# Single swaps in a minibinder against Lar

The starting design was a 92-residue minibinder with no reliably predicted position on its target, the restriction alleviation protein Lar. All structures and binding effects described here were computed, not measured.

Target sequence: MSDYDPTYAIARTGDETLLYLELHPCPDCGTIETPWEHGLVESDGELVISYAGICATCGAERQYLFGLPETESVGPFPNFGGPEPSELIDAGEWMAVADRAAGSVPAGADLAGDQEAAVVLQVARAAVEEVLKFVPAGADAVPDNAFWTDDGQAVRAAEPGRFRLERLLVVRDSYSDTGAN

Starting design: MSPLEDFRRRLAPYGMAIEEGPGNYAVRVRKPSGPVYQAYIKADYPERELLRRVLYYALYLVPESTAERLLERYGSDEGFDELTDAVFEELR

Each trial made one swap in the current lead, the best design up to that point, and was judged against it.

## Trial 1: Glu64Asp

Glu64Asp, in binder helix 3, gave much higher predicted affinity and was carried forward. The binder now had a defined position, with Asp64 resting against target Glu159 and Pro160, hydrogen-bonding to the Gly161 backbone and forming a salt bridge with Arg167. Since the charge was unchanged, the shorter side chain probably placed its carboxylate better.

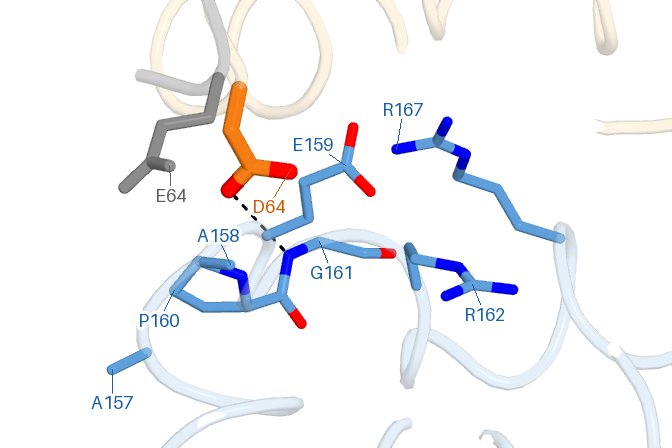
Glu64Asp is shown with the old side chain gray, the new one orange and target residues, including Glu159, Gly161 and Arg167, blue. Throughout, dashed lines are the polar contacts of just the one model drawn; a bond that most other predictions lack is treated as absent in the text.

## Trial 2: Ala39Ile

Ala39Ile, in strand 3, was predicted to be very harmful and was dropped. The alanine had only grazed target Ser174 and Tyr175, and with isoleucine the binder could not be placed reliably. There may have been too little room for a larger side chain.

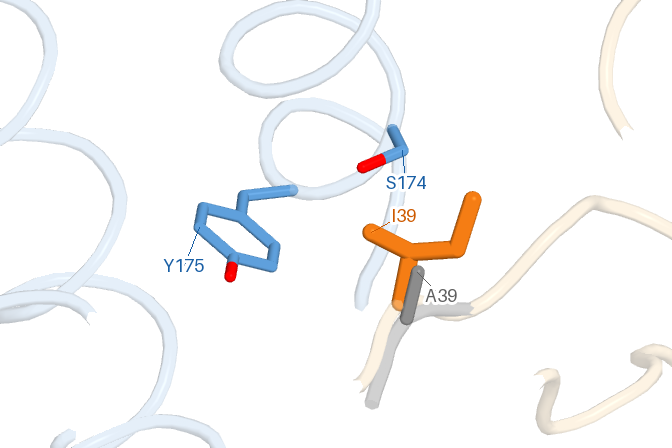
Ala39Ile is shown beside target Ser174 and Tyr175.

## Trial 3: Glu68Tyr

With Glu68Tyr, in helix 3, predicted affinity was far lower, so the current lead stood. Glu68 had touched target Gly161 and formed a salt bridge with Arg164, whereas the variant had no dependable binding mode. Losing the charge pair was a plausible cause, as was the bulk of the ring.

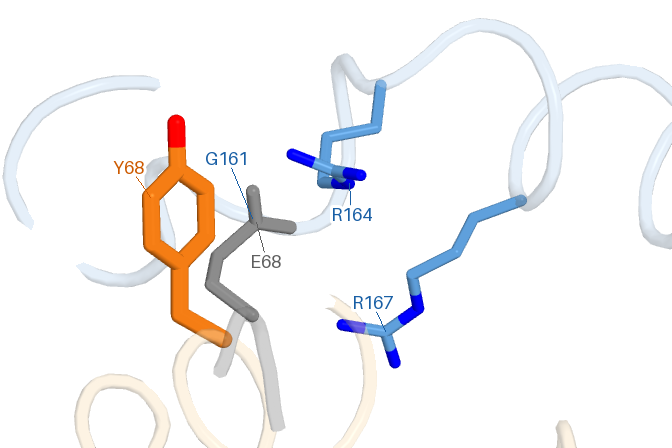
Glu68Tyr is shown with target Gly161, Arg164 and Arg167.

## Trial 4: Glu68Trp

Glu68Trp sharply lowered predicted affinity and was discarded. The binder's placement again became uncertain. Like tyrosine, tryptophan offered a large neutral ring that could not replace the salt bridge to target Arg164.

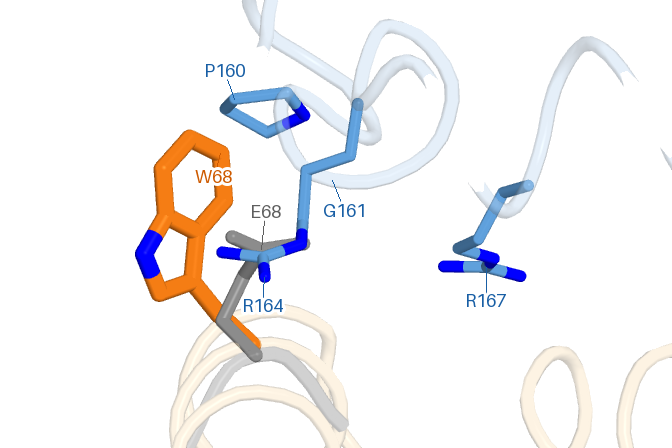
Glu68Trp appears with target Pro160, Gly161, Arg164 and Arg167.

## Trial 5: Tyr57Phe

Tyr57Phe, in helix 2, was predicted to be harmless but offered no clear gain and was not kept. The ring still lay against target Val171 and Ser174 and also reached Val170. Elsewhere, binder Arg28 and Ala39 gained packing, while binder Tyr45 lost a hydrogen bond to target Asp177. The hydroxyl at position 57 appeared dispensable.

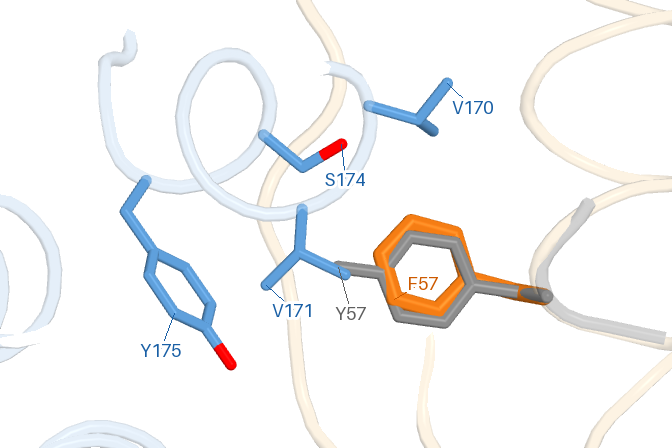
Tyr57Phe is shown with target Val170, Val171, Ser174 and Tyr175.

## Trial 6: Tyr40Phe

Tyr40Phe, in strand 3, was predicted to be very helpful and joined Glu64Asp in the current lead. Tyrosine had sat against target Val105, Leu111 and Leu121 and hydrogen-bonded to the Pro106 backbone. Phenylalanine gave up that bond but extended the packing to Pro106 and Ala107, and its backbone hydrogen-bonded to that of target Ser174. Removing the hydroxyl probably let the ring settle better into this nonpolar patch.

Binder Ala26 also gained contact with target Ala107, as did binder Lys31 and Tyr37 with target Glu159, while binder Tyr57 left target Val171.

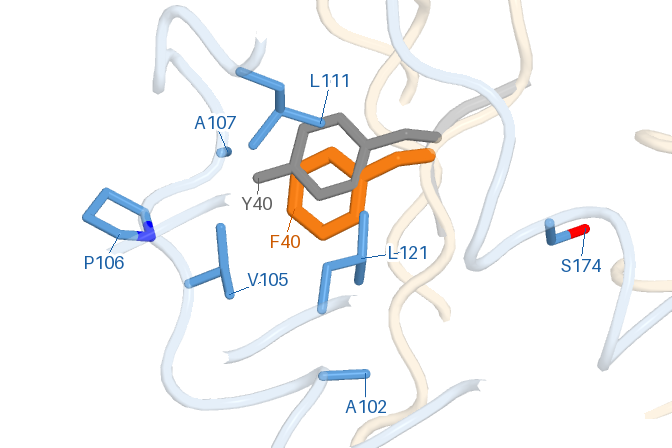
Tyr40Phe appears among target Val105, Pro106, Ala107, Leu111, Leu121 and Ser174.

## Trial 7: Ala39Ile

Ala39Ile, now made alongside Phe40, gave much lower predicted affinity and was rejected. Isoleucine touched target Ser174 and Tyr175 more fully than alanine had. However, binder Phe40 lost its backbone bond to target Ser174, binder Tyr37 lost contact with target Glu159, and binder Asp64 came close to that glutamate's like charge. The added bulk seemed to displace the strand.

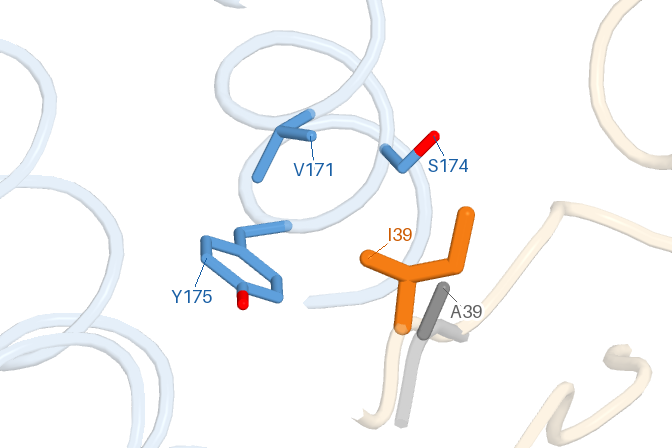
Ala39Ile is shown with target Val171, Ser174 and Tyr175.

## Trial 8: Phe40Met

Phe40Met was predicted to be strongly harmful, so phenylalanine stayed. Methionine still touched target Val105, Leu111 and Leu121 and made backbone hydrogen bonds with Ser174 and Ser176, but missed Pro106 and Ala107. Binder Arg53 also lost its salt bridge to target Asp173. A flexible chain presumably filled the patch less well than a flat ring.

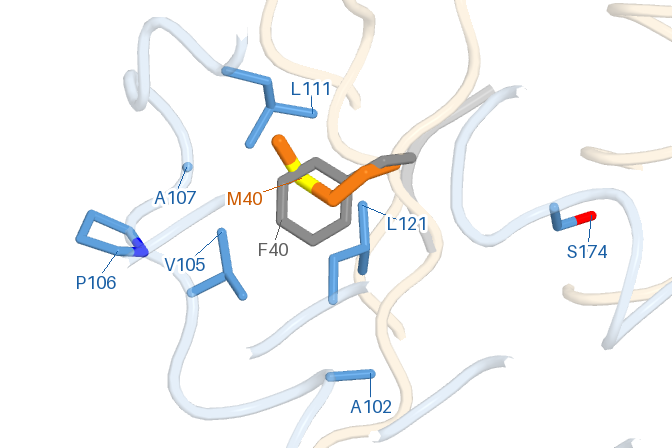
Phe40Met is shown among target Val105, Pro106, Ala107, Leu111 and Leu121.

## Trial 9: Phe40Gln

After Phe40Gln, predicted affinity was far lower, and the swap was dropped. No trustworthy arrangement of the complex remained. A polar amide, costly to bury, was likely a poor substitute for the ring against target Val105, Leu111 and Leu121.

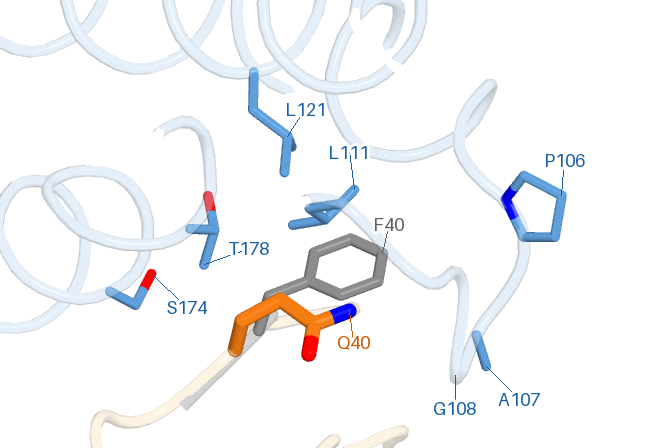
Phe40Gln appears with target Pro106, Ala107, Leu111, Leu121 and Ser174.

## Trial 10: Ala39Arg

Ala39Arg greatly lowered predicted affinity and was not kept. Arginine formed a salt bridge with target Asp99, lay against Val171, Ser174 and Tyr175, and hydrogen-bonded to Tyr175, but it also approached the positive charge of target Arg162. Binder Phe40 lost its contact with target Ala107 and its backbone bond to Ser174, and binder Arg53 switched from target Asp173 to Asp177. As with isoleucine, disturbing the neighboring residue apparently outweighed the new contacts.

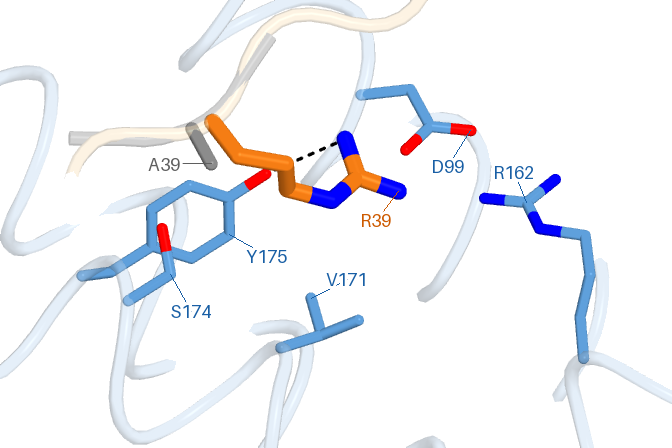
Ala39Arg is shown with target Asp99, Arg162, Val171, Ser174 and Tyr175.

## Trial 11: Gly79Asn

Gly79Asn, in helix 4, left predicted affinity about the same and was not adopted. Neither residue made lasting contact with the target, which probably explained the lack of effect.

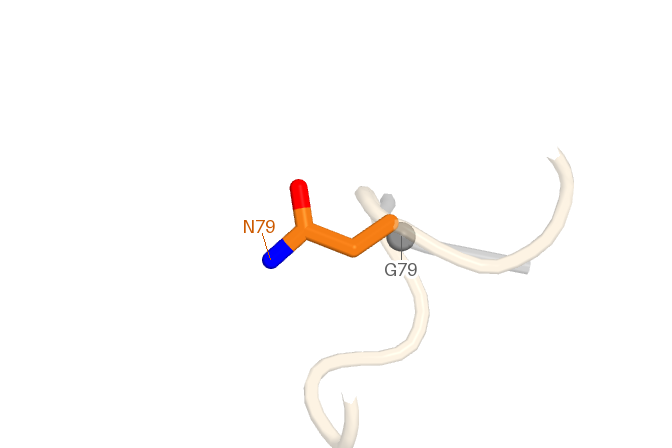
Gly79Asn is shown with no target residue near enough to draw.

## Trial 12: Phe40Ile

Phe40Ile was predicted to be very harmful and was discarded. Isoleucine retained only the packing against target Val105 and Leu121, losing Pro106, Ala107, Leu111 and the backbone bond to Ser174. A new hydrogen bond from binder Asn24 to the backbone of target Ala109 evidently did not compensate. Hydrophobicity alone seemed insufficient here.

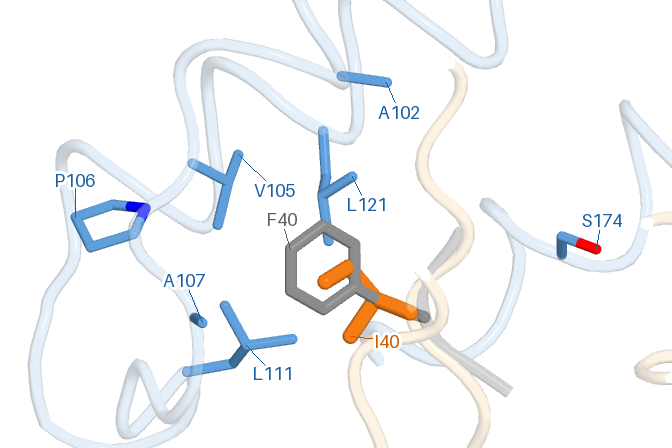
Phe40Ile appears among target Val105, Pro106, Ala107, Leu111 and Leu121.

## Trial 13: Tyr37Ile

Tyr37Ile, in strand 3, gave much lower predicted affinity, leaving the current lead in place. Tyrosine had touched target Asp99, Glu159 and Arg162 and hydrogen-bonded to Glu159, while isoleucine reached only Arg162. Binder Lys31 and Glu68 also lost packing against target Glu159 and Gly161, respectively. This charged surface likely suited tyrosine's reach and polar tip, although the swap did not separate the two.

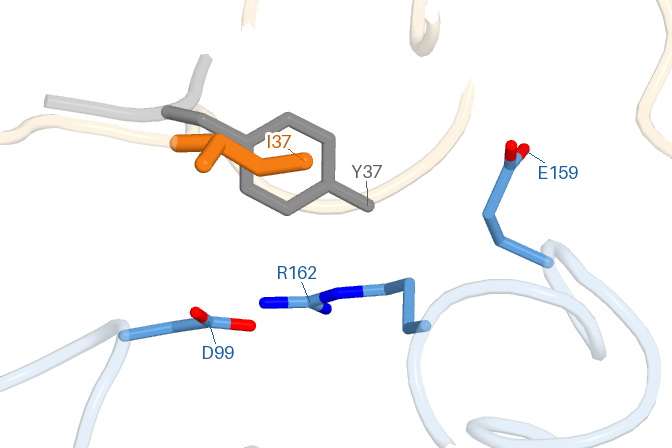
Tyr37Ile is shown with target Asp99, Glu159 and Arg162.

## Trial 14: Asp64Ser

Asp64Ser lowered predicted affinity and was not kept. Serine preserved the contact with target Glu159 and the hydrogen bond to the Gly161 backbone, but lost Pro160 and the salt bridge to Arg167. Binder Lys31 and Tyr37 lost contacts with target Glu159, while binder Pro35, Tyr57 and Leu59 gained packing. A short polar side chain seemed to do part of aspartate's job, with the charge probably adding more.

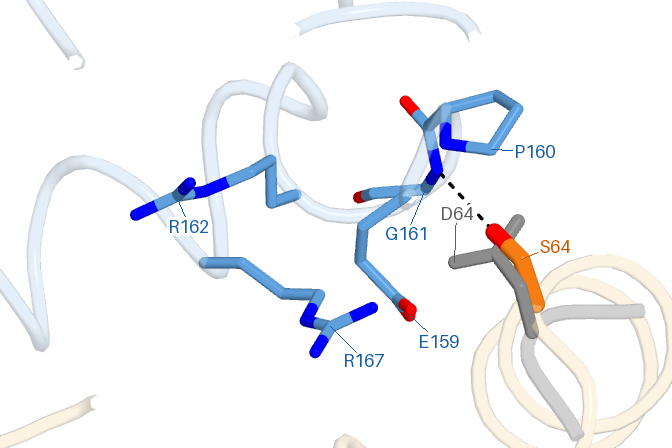
Asp64Ser appears with target Glu159, Pro160, Gly161, Arg162 and Arg167.

## Trial 15: Lys42Arg

Lys42Arg, in strand 3, was predicted to be roughly neutral, and lysine was retained. Lysine had rested against target Asp177, whereas arginine only brushed Ser176, and binder Glu68 lost its packing against target Arg164. Those contacts appeared to matter little.

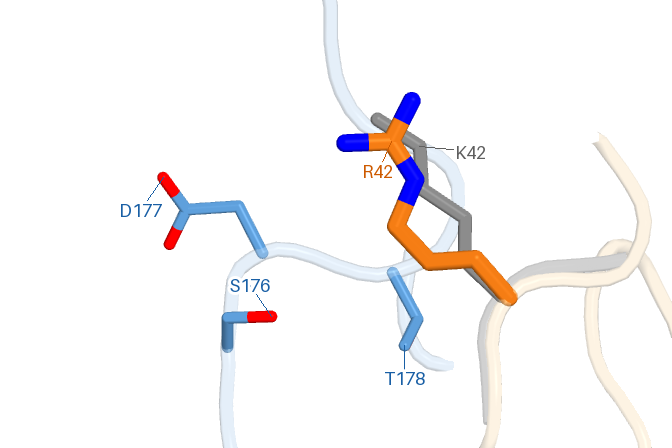
Lys42Arg is shown with target Ser176, Asp177 and Thr178.

## The final design

The best design overall was Glu64Asp/Tyr40Phe, with far higher predicted affinity than the start and a confidently modelled interface.

Final sequence: MSPLEDFRRRLAPYGMAIEEGPGNYAVRVRKPSGPVYQAFIKADYPERELLRRVLYYALYLVPDSTAERLLERYGSDEGFDELTDAVFEELR

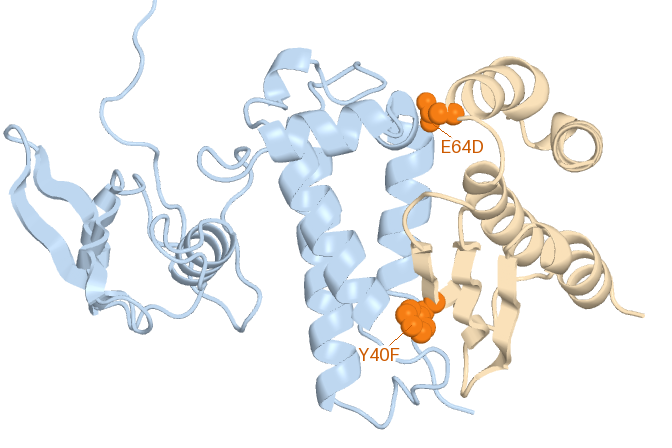
The final complex is shown with the target pale blue, the binder pale orange and the Glu64Asp/Tyr40Phe side chains as orange spheres.

## What the predictions favored against Lar

On binder strand 3, the predictions favored a plain aromatic ring at position 40, facing target Val105, Pro106, Ala107, Leu111 and Leu121. They also favored a small residue at 39, where alanine apparently let the backbone of position 40 meet target Ser174, and tyrosine at 37 against target Asp99, Glu159 and Arg162.

On helix 3, they favored acidic side chains: a short aspartate at 64 for the target's Gly161 backbone and Arg167, and glutamate at 68 for target Arg164 and Arg167. Helix 2 added contacts from Arg53 to target Asp173 and from Tyr56 to target Glu166, Arg167 and Val170, though neither position was varied.

The predictions argued against enlarging binder position 39, putting polar or non-aromatic side chains at 40, using isoleucine at 37, lengthening or neutralizing 64, and placing aromatic rings at 68. Positions 42, 57 and 79 tolerated the swaps tried, without predicted benefit.